A binder for this site on a DUF2262 domain-containing protein from Bacteroidales faced a mixed chemical problem. Aromatic and aliphatic side chains, many of them on loops, lay among acidic and basic groups, so nonpolar surface had to be covered without leaving buried charges unpaired.

Target sequence: MEDKVFGTLSFRFGWTKKEQIRFFDKLYNVRIRTSSLKDELPTEIQQHSYLSFEVEKNTICEKAKILIDNFIDVNKEQISEQLGIQAIENLATLLTPYEVLFFKNGKYAILFQTKWSESDMCILCDGANLKVDEGYILEFEY

The starting binder was a 70-residue miniprotein that met the site with two helices: SDEAERNRRALERIREFLLQLKKKDRENGEPNERINEIHYDIVKLLEELKTSDDPSAIFQKILDIIDAAQ

All structures and outcomes here were computed by prediction, and none was measured in an assay. Each round compared a variant of the binder with the parent, the best design up to that point.

## Round 1: Asn28Glu

Binder Asn28, at the end of helix 1, made a backbone hydrogen bond to target Arg12. With glutamate there, predicted affinity was essentially unchanged, and the parent stayed. The bond persisted, as might be expected of a main-chain contact.

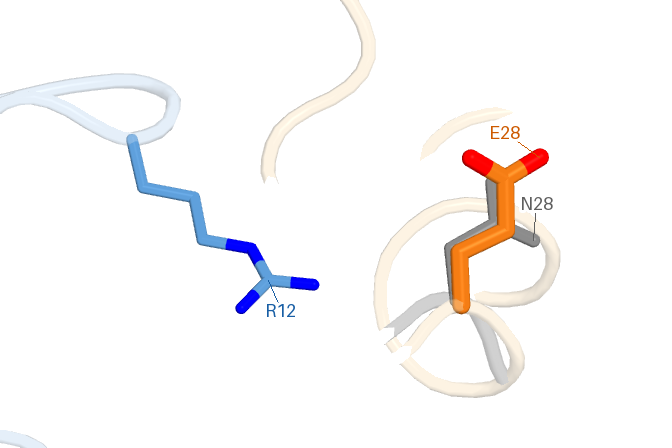
Asn28Glu beside target Arg12, with the old side chain gray, the new one orange and target residues blue. Only one of the repeated predictions is pictured each time, with dashes for its possible hydrogen bonds; the text follows the consensus of the predictions, so the two can differ.

## Round 2: Lys22Ile/Leu46Gly

In helix 1, Lys22 touched target Phe13 and paired with Glu99, but lay near the like charge of Arg33. In helix 2, Leu46 rested on target Phe140. Predicted affinity rose sharply, and the variant became the parent.

Ile22 packed against target Phe13 and Tyr136, Gly46 only grazed Phe140, and binder Ile14 and Arg15 gained contact with target Leu138. Relief of repulsion and of crowding may both have helped, but this round could not separate them.

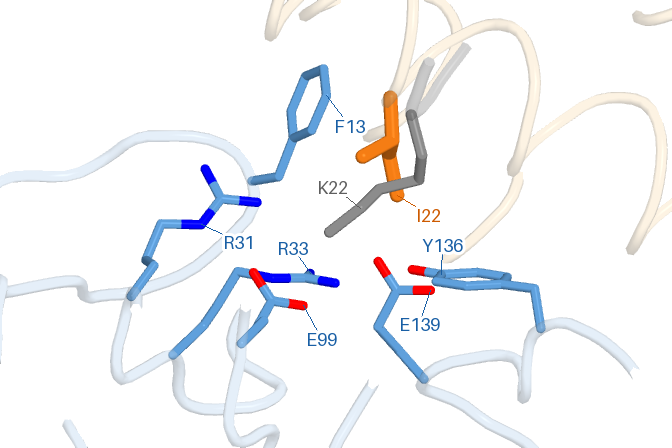
Lys22Ile among target Phe13, Arg33, Glu99 and Tyr136.

## Round 3: Leu49Phe

Leu49 of helix 2 lay against target Phe140. Phenylalanine made a poorer predicted binder. The new ring found no stable partner, and binder Val43 and Glu47 also lost contact with Phe140, suggesting that its bulk disturbed the local fit.

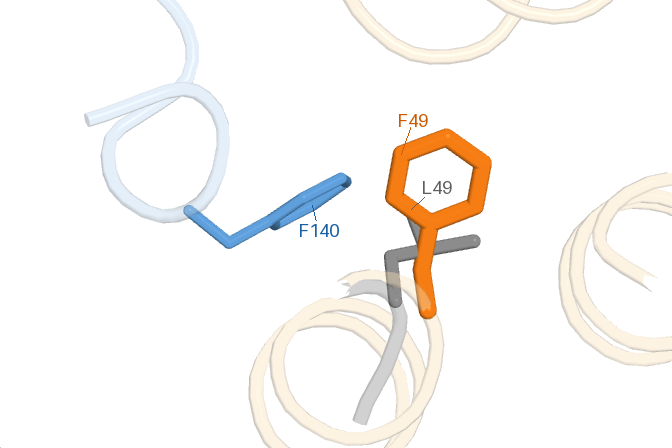
Leu49Phe near target Phe140.

## Round 4: Ile14Arg

Ile14 of helix 1 made a nonpolar contact with target Leu138. Predicted affinity fell steeply with arginine. The complex could not be modelled reliably, plausibly because a long, charged side chain was ill suited to this hydrophobic patch.

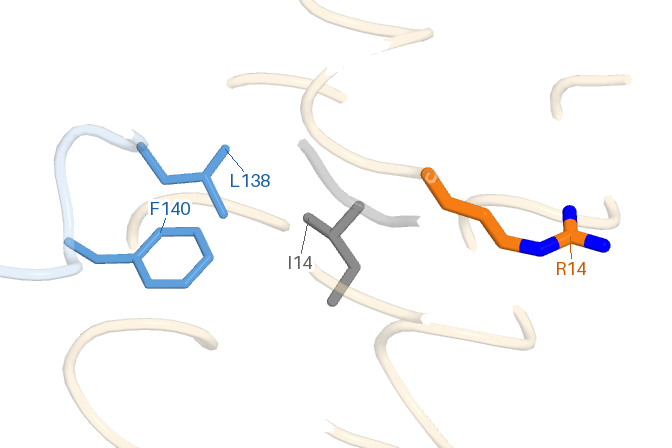
Ile14Arg laid onto the parent's pose, with target Leu138 and Phe140.

## Round 5: Ile14Gln

The same isoleucine beside target Leu138 was exchanged for neutral glutamine. This too was a far poorer predicted binder, with no dependable placement. The difficulty therefore seemed to extend beyond charge, to polarity or shape.

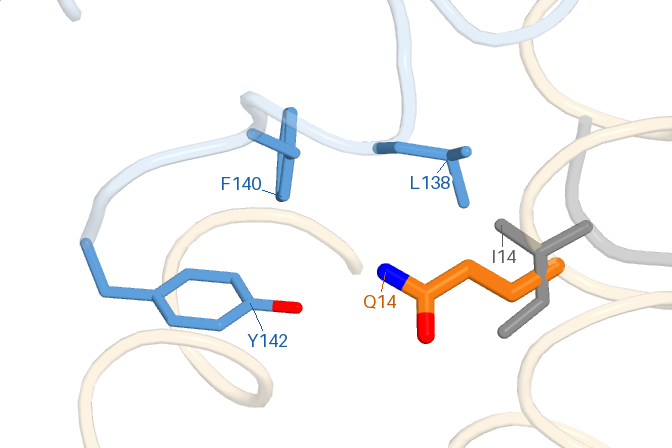
Ile14Gln with target Leu138, Phe140 and Tyr142.

## Round 6: Tyr40His

Tyr40 of helix 2 leaned on target Leu37 and Lys38 and hydrogen-bonded to Asp39. Histidine gave a better predicted binder and was carried forward. It kept both packing partners, added target Phe11 and bonded to the backbone of Lys38 instead. The smaller ring may have let the binder settle differently, since binder Asn36 also gained a bond to the backbone of target Phe13.

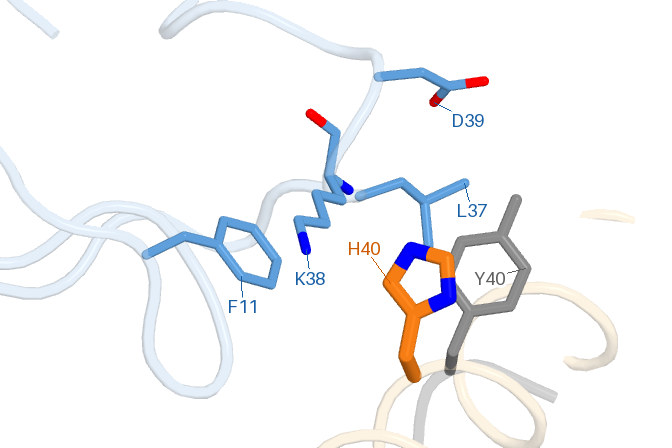
Tyr40His with target Phe11, Leu37, Lys38 and Asp39.

## Round 7: Leu11Ala/Leu19Ala

Along helix 1, Leu11 touched target Leu138, while Leu19 touched target Ser119 and Tyr136. When both were shortened, predicted affinity fell. Ala11 scarcely reached the target and Ala19 kept only Tyr136. Lost nonpolar surface was the likely cost, though neither substitution could be blamed individually.

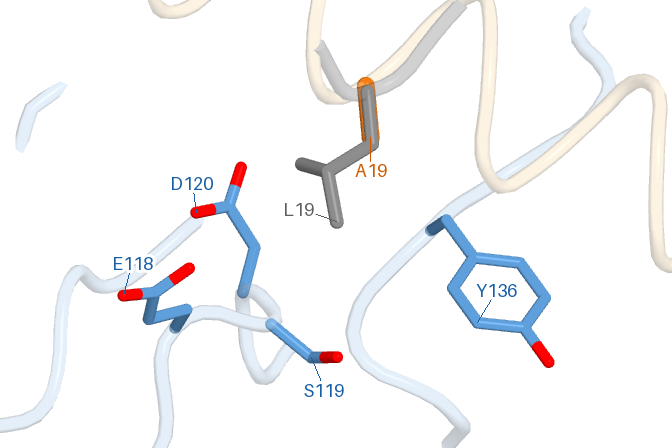
Leu19Ala with target Ser119 and Tyr136.

## Round 8: Ile22Trp

Binder Ile22 sat against target Phe13. Tryptophan in its place caused a large fall in predicted affinity. The indole also reached target Arg31, Tyr98 and Glu99, but binder Arg26 and His40 lost their hydrogen bonds to target Tyr98 and Lys38, respectively. Its bulk probably displaced better interactions than it supplied.

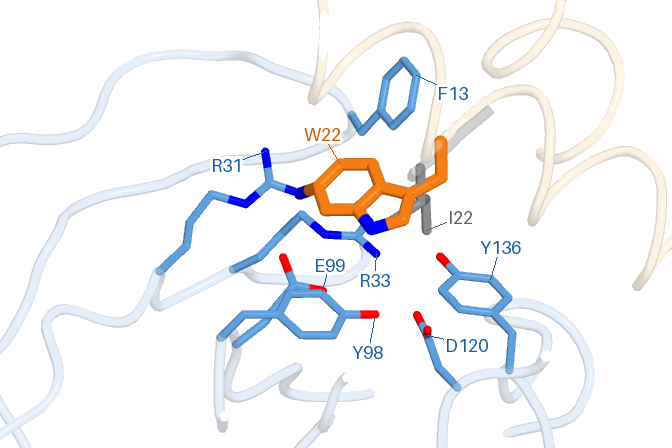
Ile22Trp among target Phe13, Arg31, Tyr98 and Glu99.

## Round 9: Leu19Tyr/Leu49Val

Binder Leu19 contacted target Ser119 and Tyr136, and binder Leu49 contacted target Phe140. Predicted affinity held roughly level, so the parent was retained. Tyr19 hydrogen-bonded to target Asp120 and lay against Gly135 and Tyr136, whereas Val49 had no lasting contact. Gains and losses may have cancelled.

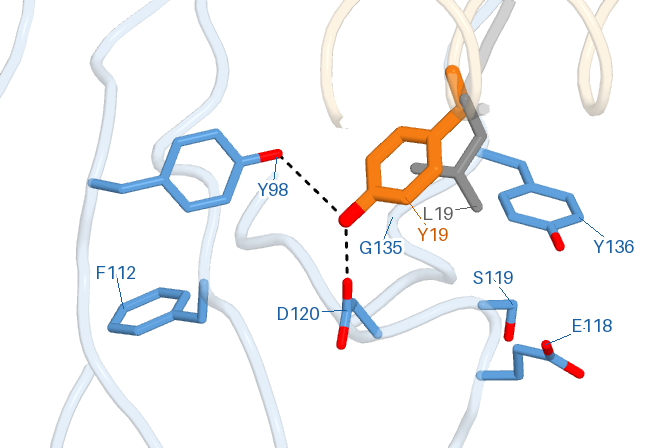
Leu19Tyr with target Asp120, Gly135 and Tyr136.

## Round 10: Ile35Leu

Ile35, early in helix 2, packed against target Phe13. The leucine variant was an equivalent predicted binder and was not adopted. It met the same ring, suggesting that either branching pattern could serve here.

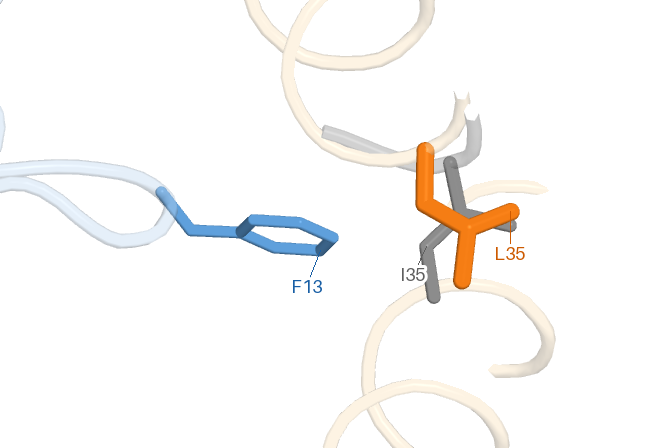
Ile35Leu beside target Phe13.

## Round 11: Leu19Lys

Lysine replaced the binder leucine lying on target Ser119 and Tyr136. Predicted affinity fell. Lys19 kept Tyr136 and hydrogen-bonded to Ser119, but binder Arg26 lost its bond to target Tyr98. Together with the alanine and tyrosine variants, this suggested a preference for a large, uncharged residue.

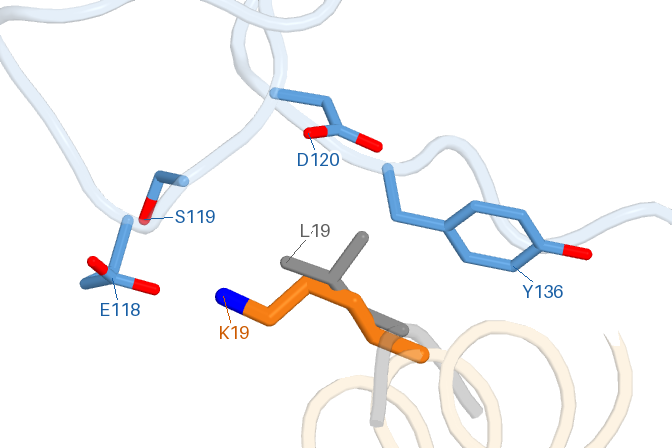
Leu19Lys with target Glu118, Ser119, Asp120 and Tyr136.

## Round 12: Ile14Arg

Arginine was tried again, now in a parent whose Ile14 touched both target Leu138 and Phe140. Once more the result was a much poorer predicted binder. No credible arrangement emerged, consistent with a mismatch between arginine and these nonpolar neighbours.

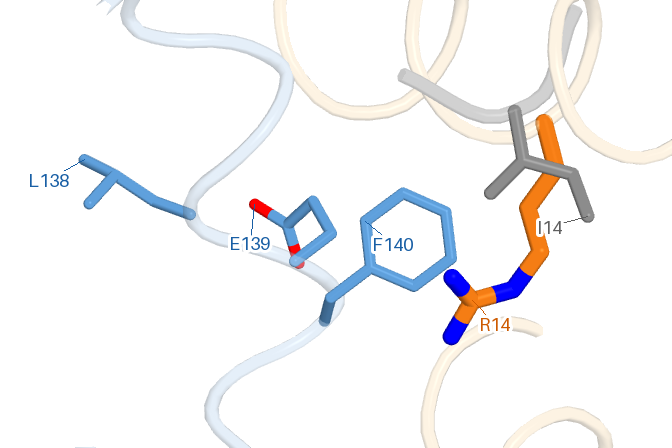
Ile14Arg with target Leu138, Glu139 and Phe140.

## Round 13: Gly46Leu

Binder Gly46, which just brushed target Phe140, was returned to leucine. Predicted affinity dropped sharply. Leu46 made no consistent contact, and binder Leu19 and His40 lost target Ser119 and Phe11, respectively. This reversal isolated one substitution from round 2 and showed that glycine mattered in this parent, perhaps by leaving room for Phe140.

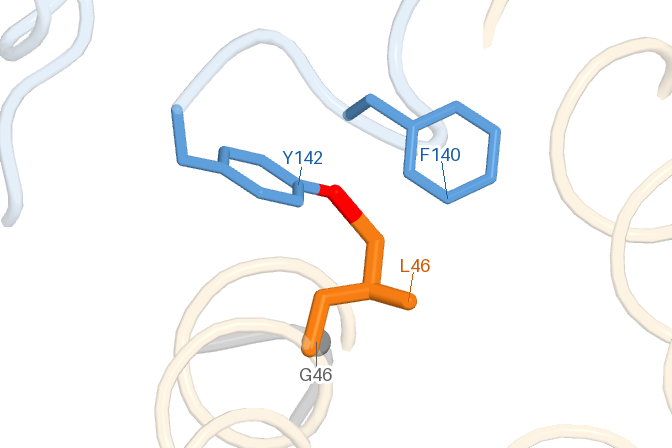
Gly46Leu near target Phe140 and Tyr142.

## Round 14: Asp25Leu/Lys44Thr

Asp25 of helix 1 formed salt bridges with target Arg12 and Arg31, made a backbone hydrogen bond to Arg12 and touched Phe13. Lys44 of helix 2 rested on target Leu37. The pair of substitutions gave a far poorer predicted binder, whose position remained uncertain. Loss of the carboxylate between two arginines was a plausible cause, but it was not tested alone.

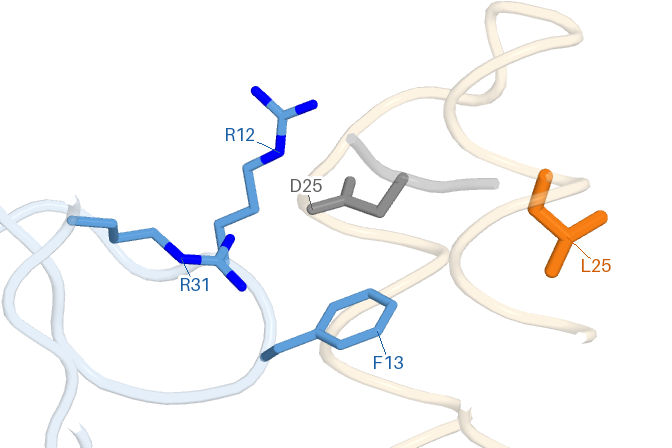
Asp25Leu laid onto the parent's pose, with target Arg12, Phe13 and Arg31.

## Round 15: His39Leu

His39 of helix 2 lay against target Phe13. With leucine, predicted affinity fell greatly, and no trustworthy complex was obtained. The flat, polar imidazole may have offered a fit that an aliphatic group could not reproduce.

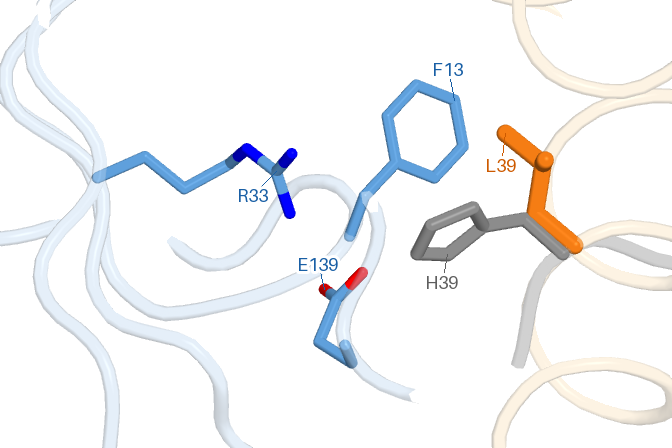
His39Leu with target Phe13, Arg33 and Glu139.

## Round 16: Asn28Glu

Binder Asn28, still making its backbone bond to target Arg12, was again changed to glutamate. This time predicted affinity rose, and the variant became the parent. Glu28 held no steady contact, so the contacts explained neither the gain nor the difference from round 1.

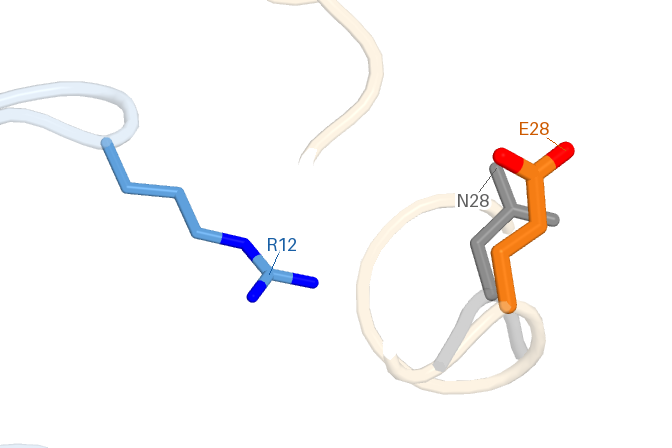
Asn28Glu near target Arg12.

## Round 17: Glu12Leu/Ile14Leu

In helix 1, Glu12 had no regular partner, while Ile14 touched target Leu138 and Phe140. The variant was a much poorer predicted binder. Leu12 stayed unengaged and Leu14 kept both contacts, yet binder Asp25 and Arg26 lost salt bridges to target Arg31 and Asp120, respectively. Altered branching at position 14 may have shifted the helix, although position 12 could also have been responsible.

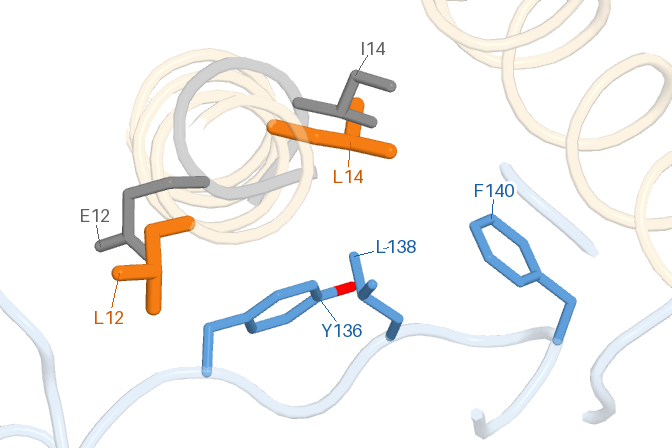
Glu12Leu/Ile14Leu with target Tyr136, Leu138 and Phe140.

## Round 18: Gly46Glu

Glutamate replaced the binder glycine at the edge of target Phe140. Predicted affinity plunged, and the binder could not be placed with confidence. Since leucine had also fared badly, size seemed the shared problem, possibly compounded here by charge.

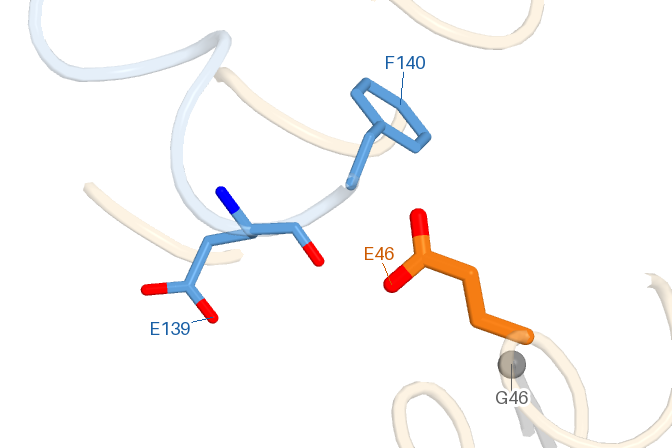
Gly46Glu near target Glu139 and Phe140.

## Round 19: Arg15Val

Arg15 of helix 1 lay along target Tyr136 and Leu138 and formed a salt bridge with Glu141. Valine made a far poorer predicted binder. It kept both packing partners but could not pair with the acid, and binder Ile14 lost target Leu138. Arginine's reach and charge probably both counted.

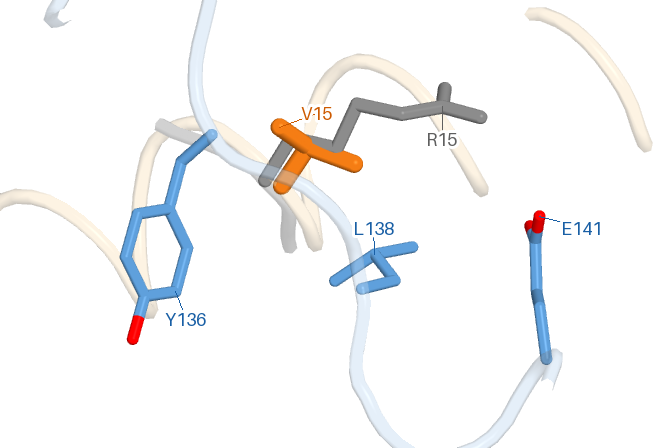
Arg15Val with target Tyr136, Leu138 and Glu141.

## The design and the site

The best design came from round 16. It carried Lys22Ile/Asn28Glu/Tyr40His/Leu46Gly and was a far better predicted binder than the start, with a confidently modelled interface.

Final sequence: SDEAERNRRALERIREFLLQLIKKDREEGEPNERINEIHHDIVKLGEELKTSDDPSAIFQKILDIIDAAQ

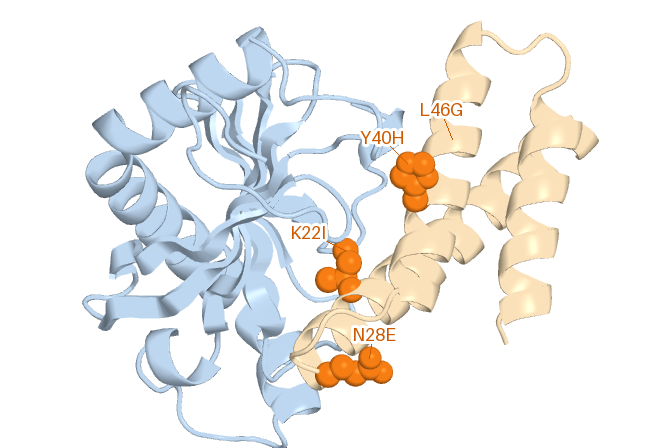
The final complex, with the target pale blue, the binder pale orange and side chains that differ from the start as orange spheres.

The predictions favored a binder that covered two nonpolar patches and paired the charges around them. Target Phe13 was enclosed by a moderately sized isoleucine at binder position 22, isoleucine or leucine at 35, and histidine at 39. Histidine at binder position 40 suited the nearby target loop at Leu37 and Lys38. The patch of target Tyr136, Leu138 and Phe140 was best served by binder Ile14, a large uncharged residue at 19, and glycine at 46.

Around these patches, binder Arg15 paired with target Glu141, binder Asp25 with target Arg12 and Arg31, and binder Arg26 with target Asp120. Glutamate at binder position 28 helped only in the later parent. The predictions disfavored polar residues at 14, lysine at 19, bulky aromatics at 22 or 49, long side chains at 46, and aliphatic replacements for Arg15 or His39, and probably for Asp25.